# Reshaping a nanobody against a DUF952 protein

The target was a DUF952 domain-containing protein from Anaerolineae, or possibly one domain of it: MNIYHIVTAGTWREALEYGTYNADTLKNEGFIHCCTLTQIAGVKEMWFKGISDLLQLEIDPQLLSSDLKYEDSHQTGELFPHIYGPLNLDAVIKVTVCE

The starting binder was this nanobody: EVQLVESGGGLVQAGDSLRLSCTASGRTVSRSFVAWFRQAPGKEREFVSVIFESLGFTDYADSVRGRFSISADSAKNTVYLQMNSLKPEDTAVYYCAVRPGSTPGPVPDESNYDHWGQGTQVTVSS

Here is the predicted structure of the unmutated complex.
């Protein structure tokens, strides 16, 4: 099952220029927050409402070089995919503009 | 194992165009950073251009922006550098290089590239 990450266009450009994507949450929480296809709408509404220039990264978990865990870190009763380490760019298979 | 072969260099006049090719084996160019670097006599090697085709990413050094264009043909596992409006200052050996998508560090930094071609000479006379 592919997983998804929401990022601003500016942050994504910086990742491309750097060669890997290193979300700020890697330092603060130890992992990158991702979501499944069915979780995307809720994540956008909860965390990205009113923010423009968003991109949706589609990630193939078979291509990840970092560990992937499904966890309920916010006690919502729902498991979310978390990437424990940098996101290698060759694991990103599609980039689309969020509406 | 991984091999890169550059071709297309030569002697041209200022204002002319050349197209360089870099054909890879042992690595898929469309899902890697593939870059051109150049080294003029007596100077350090410098970044020219980079592509990550599957992500739609290209970038250029300021000295060539607007004159050079990088592209890829994934069916041929080949990256091209189209060099237009050539100047004597573009005279150099041009190297193609590749790095894995998992390698961290700035994309223009040559130390982050794990495989290099032997280079092709471009000479631009005035």
């Amino acid at each position: 099952m592919n997983i998804y990450h929401i990022v601003t266009a500016g942050t994504w450009r910086e990742a491309l220029e750097y060669g890997t994507y290193n979300a700020d949450t890697l330092k603060n929480e130890g992992f990158i927050h991702c979501c499944t296809l069915t979780q995307i709408a809720g994540v956008k509404e909860m965390w990205f409402k009113g923010i423009s220039d968003l991109l949706q990264l589609e990630i193939d978990p078979q291509l990840l070089s970092s560990d992937l865990k499904y966890e309920d870190s916010h006690q919502t009763g729902e498991l979310f995919p978390h990437i424990y380490g940098p996101l290698n760019l060759d694991a990103v298979i599609k980039v689309t503009v969020c509406e | 194992e991984v091999q890169l072969v550059e071709s297309g260099g030569g002697l041209v006049q200022a204002g002319d165009s050349l197209r360089l090719s870099c054909t890879a084996s042992g690595r898929t160019v469309s899902r890697s950073f593939v870059a051109w670097f150049r080294q003029a006599p007596g100077k350090e090697r410098e970044f020219v251009s980079v592509i990550f085709e599957s992500l739609g990413f290209t970038d250029y050094a300021d000295s060539v922006r607007g004159r050079f264009s990088i592209s890829a043909d994934s069916a041929k596992n080949t990256v091209y550098l189209q060099m237009n409006s050539l100047k004597p200052e573009d005279t150099a050996v041009y190297y193609c290089a590749v790095r894995p998508g998992s390698t961290p560090g700035p994309v223009p930094d040559e130390s982050n590239y794990d495989h290099w071609g032997q280079g092709t000479q471009v000479t631009v006379s005035s």

Let's begin with the site, numbering each chain sequentially rather than by an antibody scheme. It joined two stretches of the target. One ran from Trp12 through helical Arg13, Leu16, Glu17 and Tyr18 into a loop at Gly19 and Thr20. The other held Asn88, Leu89, Asp90 and Val92, with Leu63 and Ser65 nearby.

The binder covered the hydrophobic part with Phe33 from CDR1 and Phe52, Leu55 and Phe57 from CDR2, while CDR3 ran alongside target residues 17 to 20. All the structures and outcomes here were predicted by computation, and none was measured.

## Round 1: Arg99→Met and Val107→Trp

Both swaps fell in CDR3. Arg99 had only grazed target Tyr18 and Gly19, while Val107 had rested against target Glu17, their backbones hydrogen bonded. Carrying these swaps, the binder formed a predicted interaction far weaker than that of the starting design, which remained the current lead.

No reliable placement emerged. A bulky tryptophan may have disturbed the backbone pairing, but the lost arginine could also have mattered.

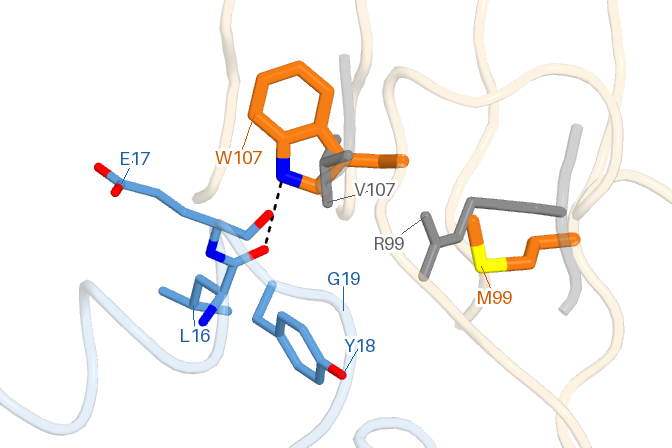
Val107→Trp and Arg99→Met beside target Leu16 to Gly19, with old side chains gray, new ones orange and target residues blue. Only one of the repeated predictions is pictured each time, with dashes for its possible hydrogen bonds; the text follows the consensus of the predictions, so the two can differ.

## Round 2: Arg99→Gly and Gly105→Val

Like Arg99, CDR3's Gly105 had lightly brushed target Tyr18 and Gly19. This variant's modelled interaction lost a great deal of strength against the current lead.

Its position on the target was uncertain. Perhaps branched valine did not fit where glycine had, though once again Arg99 had gone too.

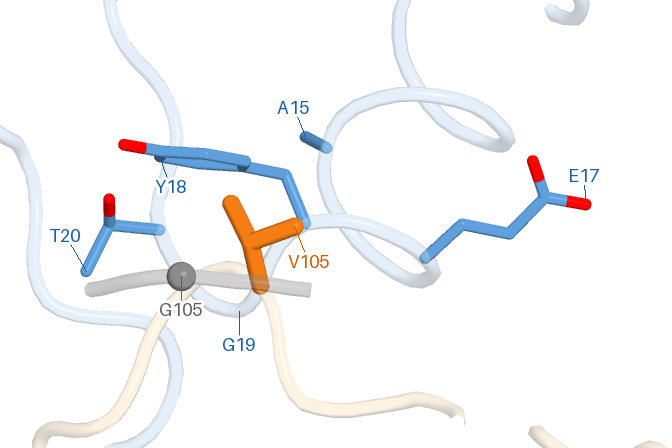
Gly105→Val, laid onto the earlier design's pose near target Glu17 to Thr20.

## Round 3: Arg31→Met and Gly105→Trp

In CDR1, Arg31 had hydrogen bonded to the backbone of target Asp90, while Gly105 lay by target Tyr18 and Gly19. The predicted binding outlook was strongly negative, and the pair was dropped.

There was no trustworthy complex to inspect. Methionine's side chain cannot donate that hydrogen bond, and tryptophan needs far more room than glycine, so either could have been responsible.

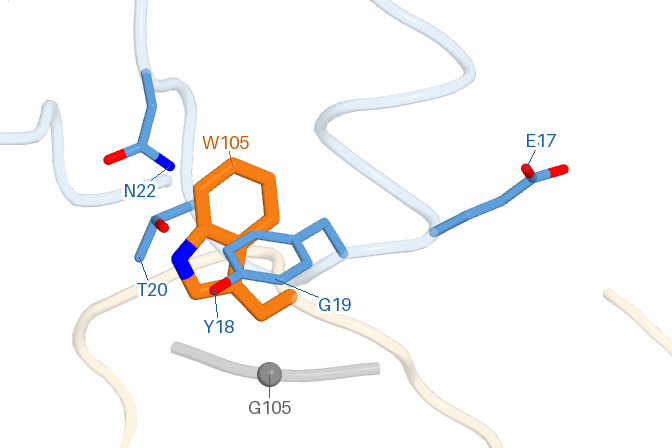
Gly105→Trp, overlaid on the earlier pose with target Glu17 to Thr20 and Asn22.

## Round 4: Gly101→Leu and Gly105→Ile

Here two CDR3 glycines received hydrophobic side chains. Gly101 had skimmed target Gly19, Thr20 and Asn88 to Asp90, and Gly105 had skimmed Tyr18 and Gly19. With both swaps, the binder was predicted to hold far more weakly than the current lead.

It found no convincing pose. The glycines' light contacts may have reflected a close backbone approach with little space for greasy side chains.

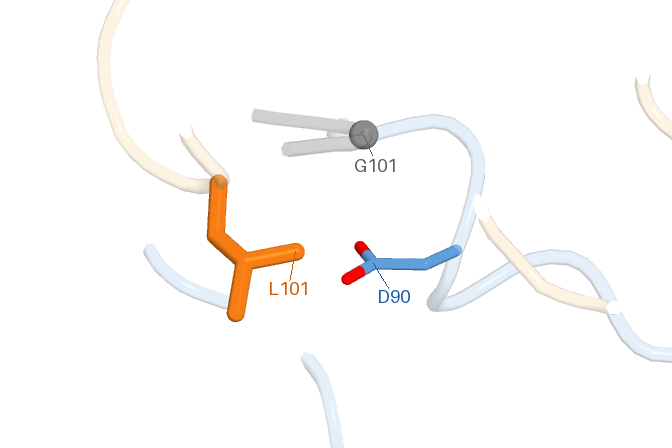
Gly101→Leu, superposed on the earlier pose beside target Asp90.

## Round 5: Phe57→Met and Pro104→Asp

Phe57 had lain across target Arg13, Leu16 and Glu17, while CDR3's Pro104 had just reached Tyr18 and Thr20. The variant's computed interaction lost strength, so the current lead stayed.

Asp104 hydrogen bonded to target Tyr18 and Thr20 and leaned on the tyrosine, but Met57 kept only Leu16. The new polar bonds possibly failed to repay the lost aromatic packing.

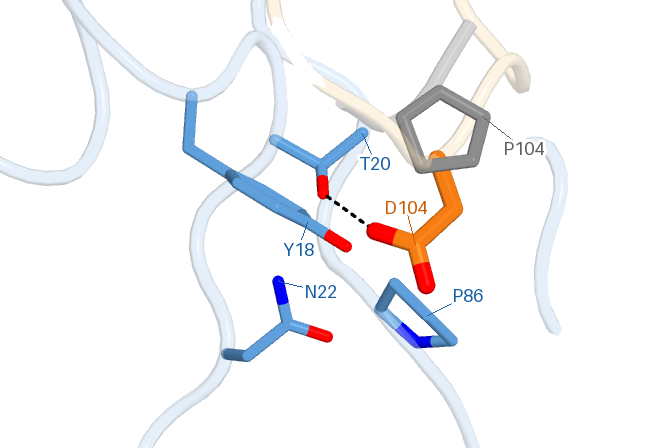
Pro104→Asp with target Tyr18, Thr20, Asn22 and Pro86.

## Round 6: Phe33→Ile

Now consider a single swap. Phe33 had sat against target Gly19 and Leu89, and isoleucine kept the position hydrophobic. The binding forecast was sharply unfavorable against the current lead.

The binder could no longer be placed with confidence. This suggested that the patch needed the reach or flat face of the ring, beyond hydrophobicity alone.

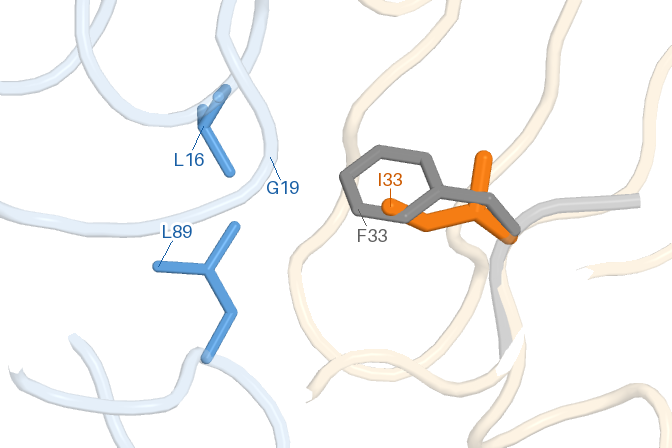
Phe33→Ile with target Leu16, Gly19 and Leu89.

## Round 7: Phe52→Glu and Gly101→Asp

Phe52 had covered target Leu89 and Asp90, which Gly101 also grazed. Carrying the two acids, the binder made a much weaker predicted interaction than the current lead.

No dependable pose resulted. Both carboxylates could have been repelled by target Asp90, and Leu89 would have lost an aromatic partner.

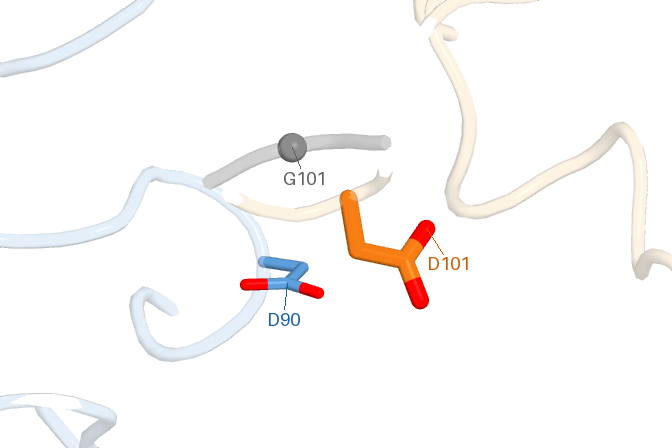
Gly101→Asp, laid onto the earlier pose next to target Asp90.

## Round 8: Gly101→Arg and Ser102→Asn

These CDR3 neighbors had made only glancing contacts around target Thr20, Asn88 and Asp90, with Ser102 also near Ser65. The variant's modelled interaction gained strength, and it became the current lead.

Arg101 lay against target Asp90, formed a salt bridge with it and hydrogen bonded to the backbone of Leu63. Asn102 settled on target Ser65 and Asn88, and binder Phe33 now reached Leu16. Engaging this polar edge probably helped, though neither swap was tested alone.

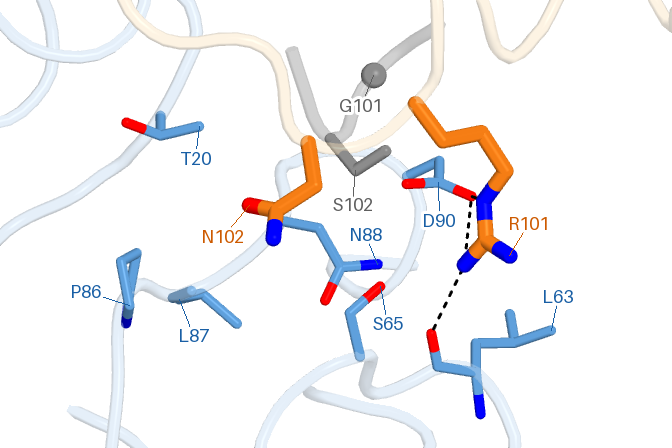
Gly101→Arg and Ser102→Asn among target Leu63, Ser65, Asn88 and Asp90.

## Round 9: Pro104→Lys and Pro106→Arg

In the new lead's CDR3, Pro104 rested on target Tyr18, and Pro106 brushed Glu17 and Tyr18. The predicted outlook for binding was negative, and both prolines stayed.

Lys104 found no lasting partner, and Arg106 hardly reached target Tyr18. The backbone bonds from binder Gly105 to Tyr18 and Val107 to Glu17 disappeared, as did Phe33's contact with Leu16. Replacing both prolines may have shifted the loop.

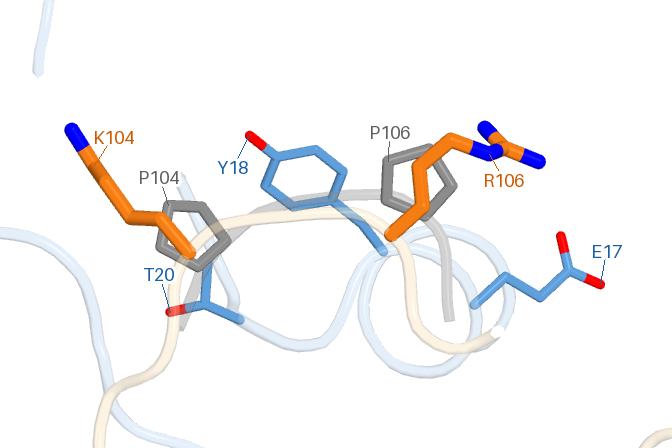
Pro104→Lys and Pro106→Arg with target Glu17, Tyr18 and Thr20.

## Round 10: Pro106→Arg

What about changing only Pro106, on the fringe of target Glu17 and Tyr18? With this swap, the binder's computed interaction was weaker than that of the current lead.

Arginine made the same faint contacts, so these did not explain the decline. Proline's constraint on the backbone may have been useful.

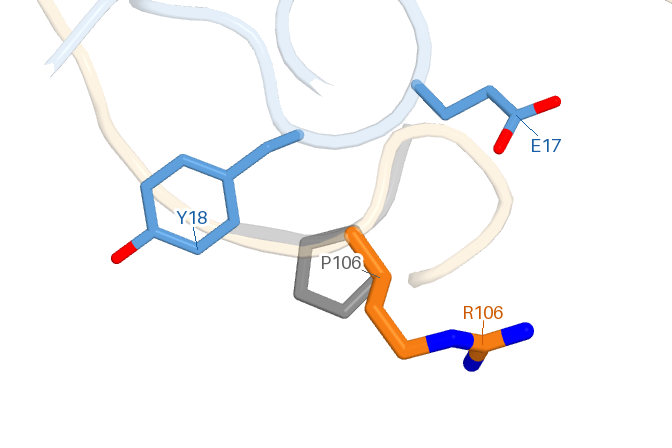
Pro106→Arg beside target Glu17 and Tyr18.

## Round 11: Phe33→Ser and Arg101→Leu

Phe33 had spanned target Leu16, Gly19 and Leu89, while Arg101 had engaged Asp90 and the Leu63 backbone. The predicted interaction lost much of its strength against the current lead.

The pose became uncertain, plausibly because a hydrophobic patch lost its ring just as an acidic residue lost its polar partner.

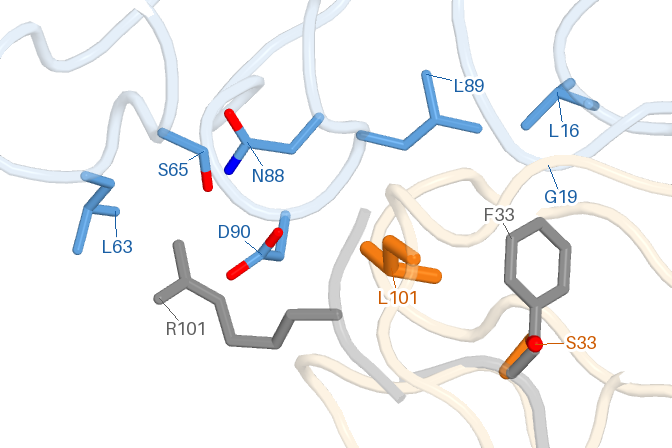
Arg101→Leu and Phe33→Ser, overlaid on the earlier pose with target Leu16, Gly19, Leu63, Leu89 and Asp90.

## Round 12: Pro104→Lys

This time Pro104, which lay against target Tyr18, changed alone. The expected effect on binding was unfavorable, and the current lead stood.

Lys104 moved onto target Thr20 and Pro86, and binder Asn102 gained a hydrogen bond to Ser65. Notice that new contacts did not ensure improvement. Leaving Tyr18 or confining a long side chain may have cost more.

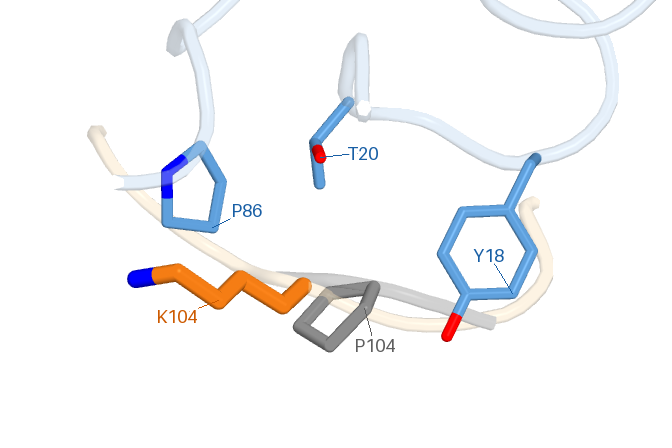
Pro104→Lys with target Tyr18, Thr20 and Pro86.

## Round 13: Pro108→Val and Asp109→Thr

Further along CDR3, neither Pro108 nor Asp109 had touched the target consistently. Carrying these swaps, the binder formed a stronger predicted interaction and took over as the current lead.

The new residues made no stable contact either. However, binder Asp59 regained a salt bridge to target Arg13 that the starting design had made. An indirect effect of loop shape or charge was possible, but the contacts left the cause open.

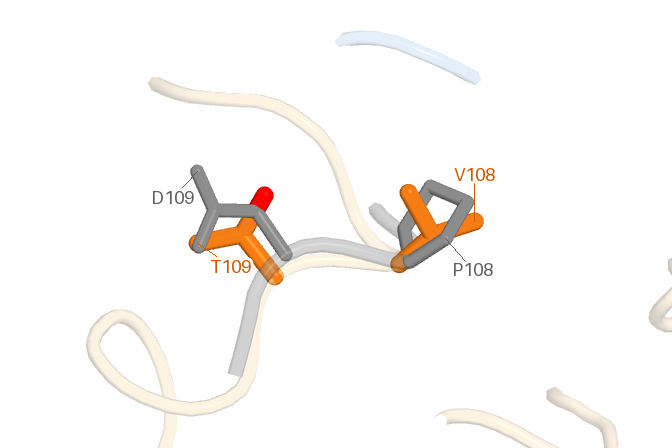
Pro108→Val and Asp109→Thr, with no target residue near enough to draw.

## Round 14: Asp59→Ser and Gly105→Ala

CDR2's Asp59 had held that salt bridge, although it also sat near the like charge of target Glu17. Gly105 had paired its backbone with target Tyr18. The variant's modelled interaction fell far below that of the current lead.

Ser59 lost steady contact with the target. Ala105 kept the backbone bond, and binder Pro104 added one to Tyr18. The missing salt bridge was therefore the likelier cause, though alanine could not be cleared.

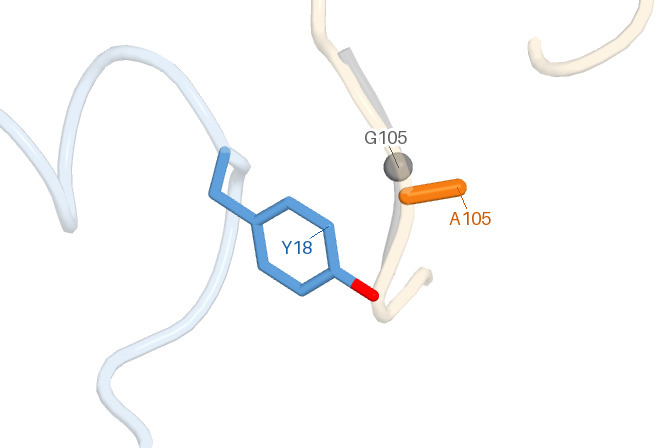
Gly105→Ala beside target Tyr18.

## Round 15: Pro104→Gly

In this lead, Pro104 only skirted target Tyr18 and Thr20. The predicted binding outlook with glycine was positive, and the swap was carried forward.

Gly104 touched the same residues just as lightly, so contacts offered no explanation. Glycine may have let the turn relax in a way that lysine or aspartate could not.

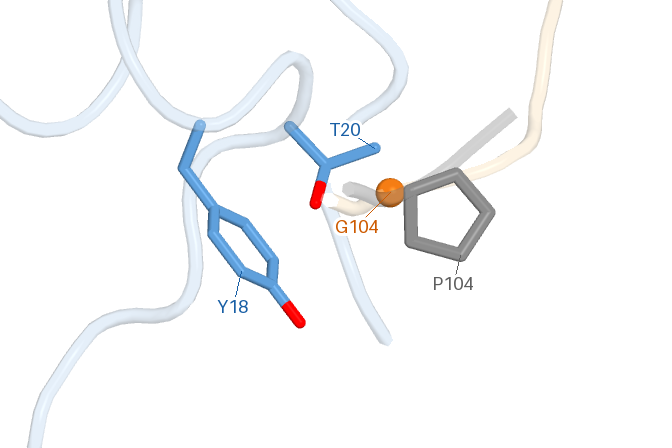
Pro104→Gly with target Tyr18 and Thr20.

## Round 16: Phe52→Tyr and Pro106→Ile

Phe52 had pressed on target Leu89 and Asp90, and Pro106 by now rested on target Tyr18. With both replaced, the binder's computed interaction was far weaker than that of the current lead.

Tyr52 scarcely reached its partners, and Ile106 merely grazed target Glu17 and Tyr18. The added hydroxyl may have been hard to accommodate, and losing Pro106 had already been unfavorable with arginine.

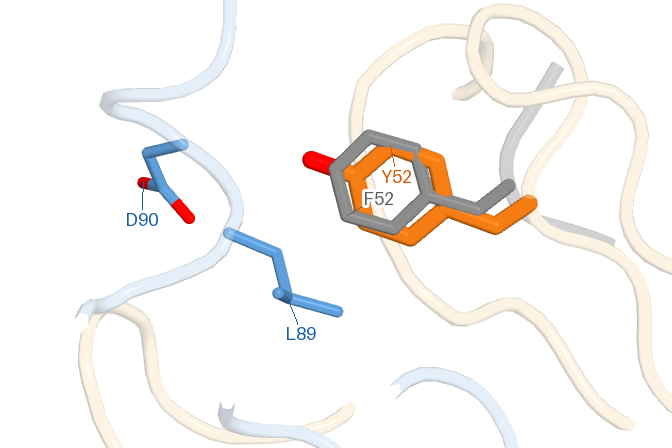
Phe52→Tyr with target Leu89 and Asp90.

## Round 17: Arg101→Asn

Arg101 had formed a salt bridge with target Asp90 and a hydrogen bond to the Leu63 backbone. The variant's predicted interaction gained strength over the current lead, and the swap was kept.

Asn101 gave up those links but hydrogen bonded to target Asp90 and nestled against it. Positive charge was apparently unnecessary, and a shorter polar side chain may have been easier to hold in place.

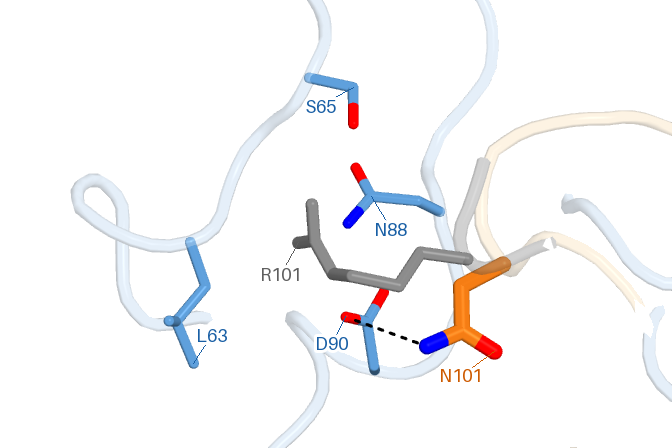
Arg101→Asn with target Leu63, Ser65, Asn88 and Asp90.

## Gly101→Asn, Ser102→Asn, Pro104→Gly, Pro108→Val and Asp109→Thr together

The best design overall came from round 17: EVQLVESGGGLVQAGDSLRLSCTASGRTVSRSFVAWFRQAPGKEREFVSVIFESLGFTDYADSVRGRFSISADSAKNTVYLQMNSLKPEDTAVYYCAVRPNNTGGPVVTESNYDHWGQGTQVTVSS

All its changes lay in CDR3. It was predicted to bind far better than the start, with a confidently modelled interface that retained the original contacts. Additions included hydrogen bonds from binder Arg99 and Gly105 to the backbone of target Tyr18.

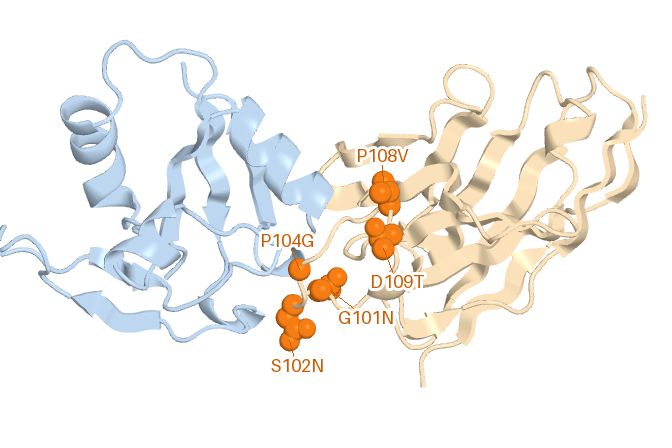
The whole final complex, with the target pale blue, the binder pale orange and side chains that differ from the start as orange spheres.

So what did this target want? The predictions favored hydrophobic cover over its Trp12, Leu16, Leu89 and Val92, supplied by binder Phe33, Phe52, Leu55 and Phe57. The case for a ring was clearest at 33, since 52 and 57 changed only in pairs and 55 never changed. Around that core, they favored binder Asp59 facing target Arg13 and a hydrogen bond donor at 101 facing Asp90, preferably asparagine. Binder Arg31 and Arg99 bonded to the target backbone, though neither was tested alone.

Along target Glu17 and Tyr18, the predictions favored a close CDR3 backbone built from Gly104, Gly105, Pro106 and Val107. They disfavored lysine at 104 and arginine at 106 and, on the evidence of paired swaps, larger residues at 105 and acids facing target Asp90.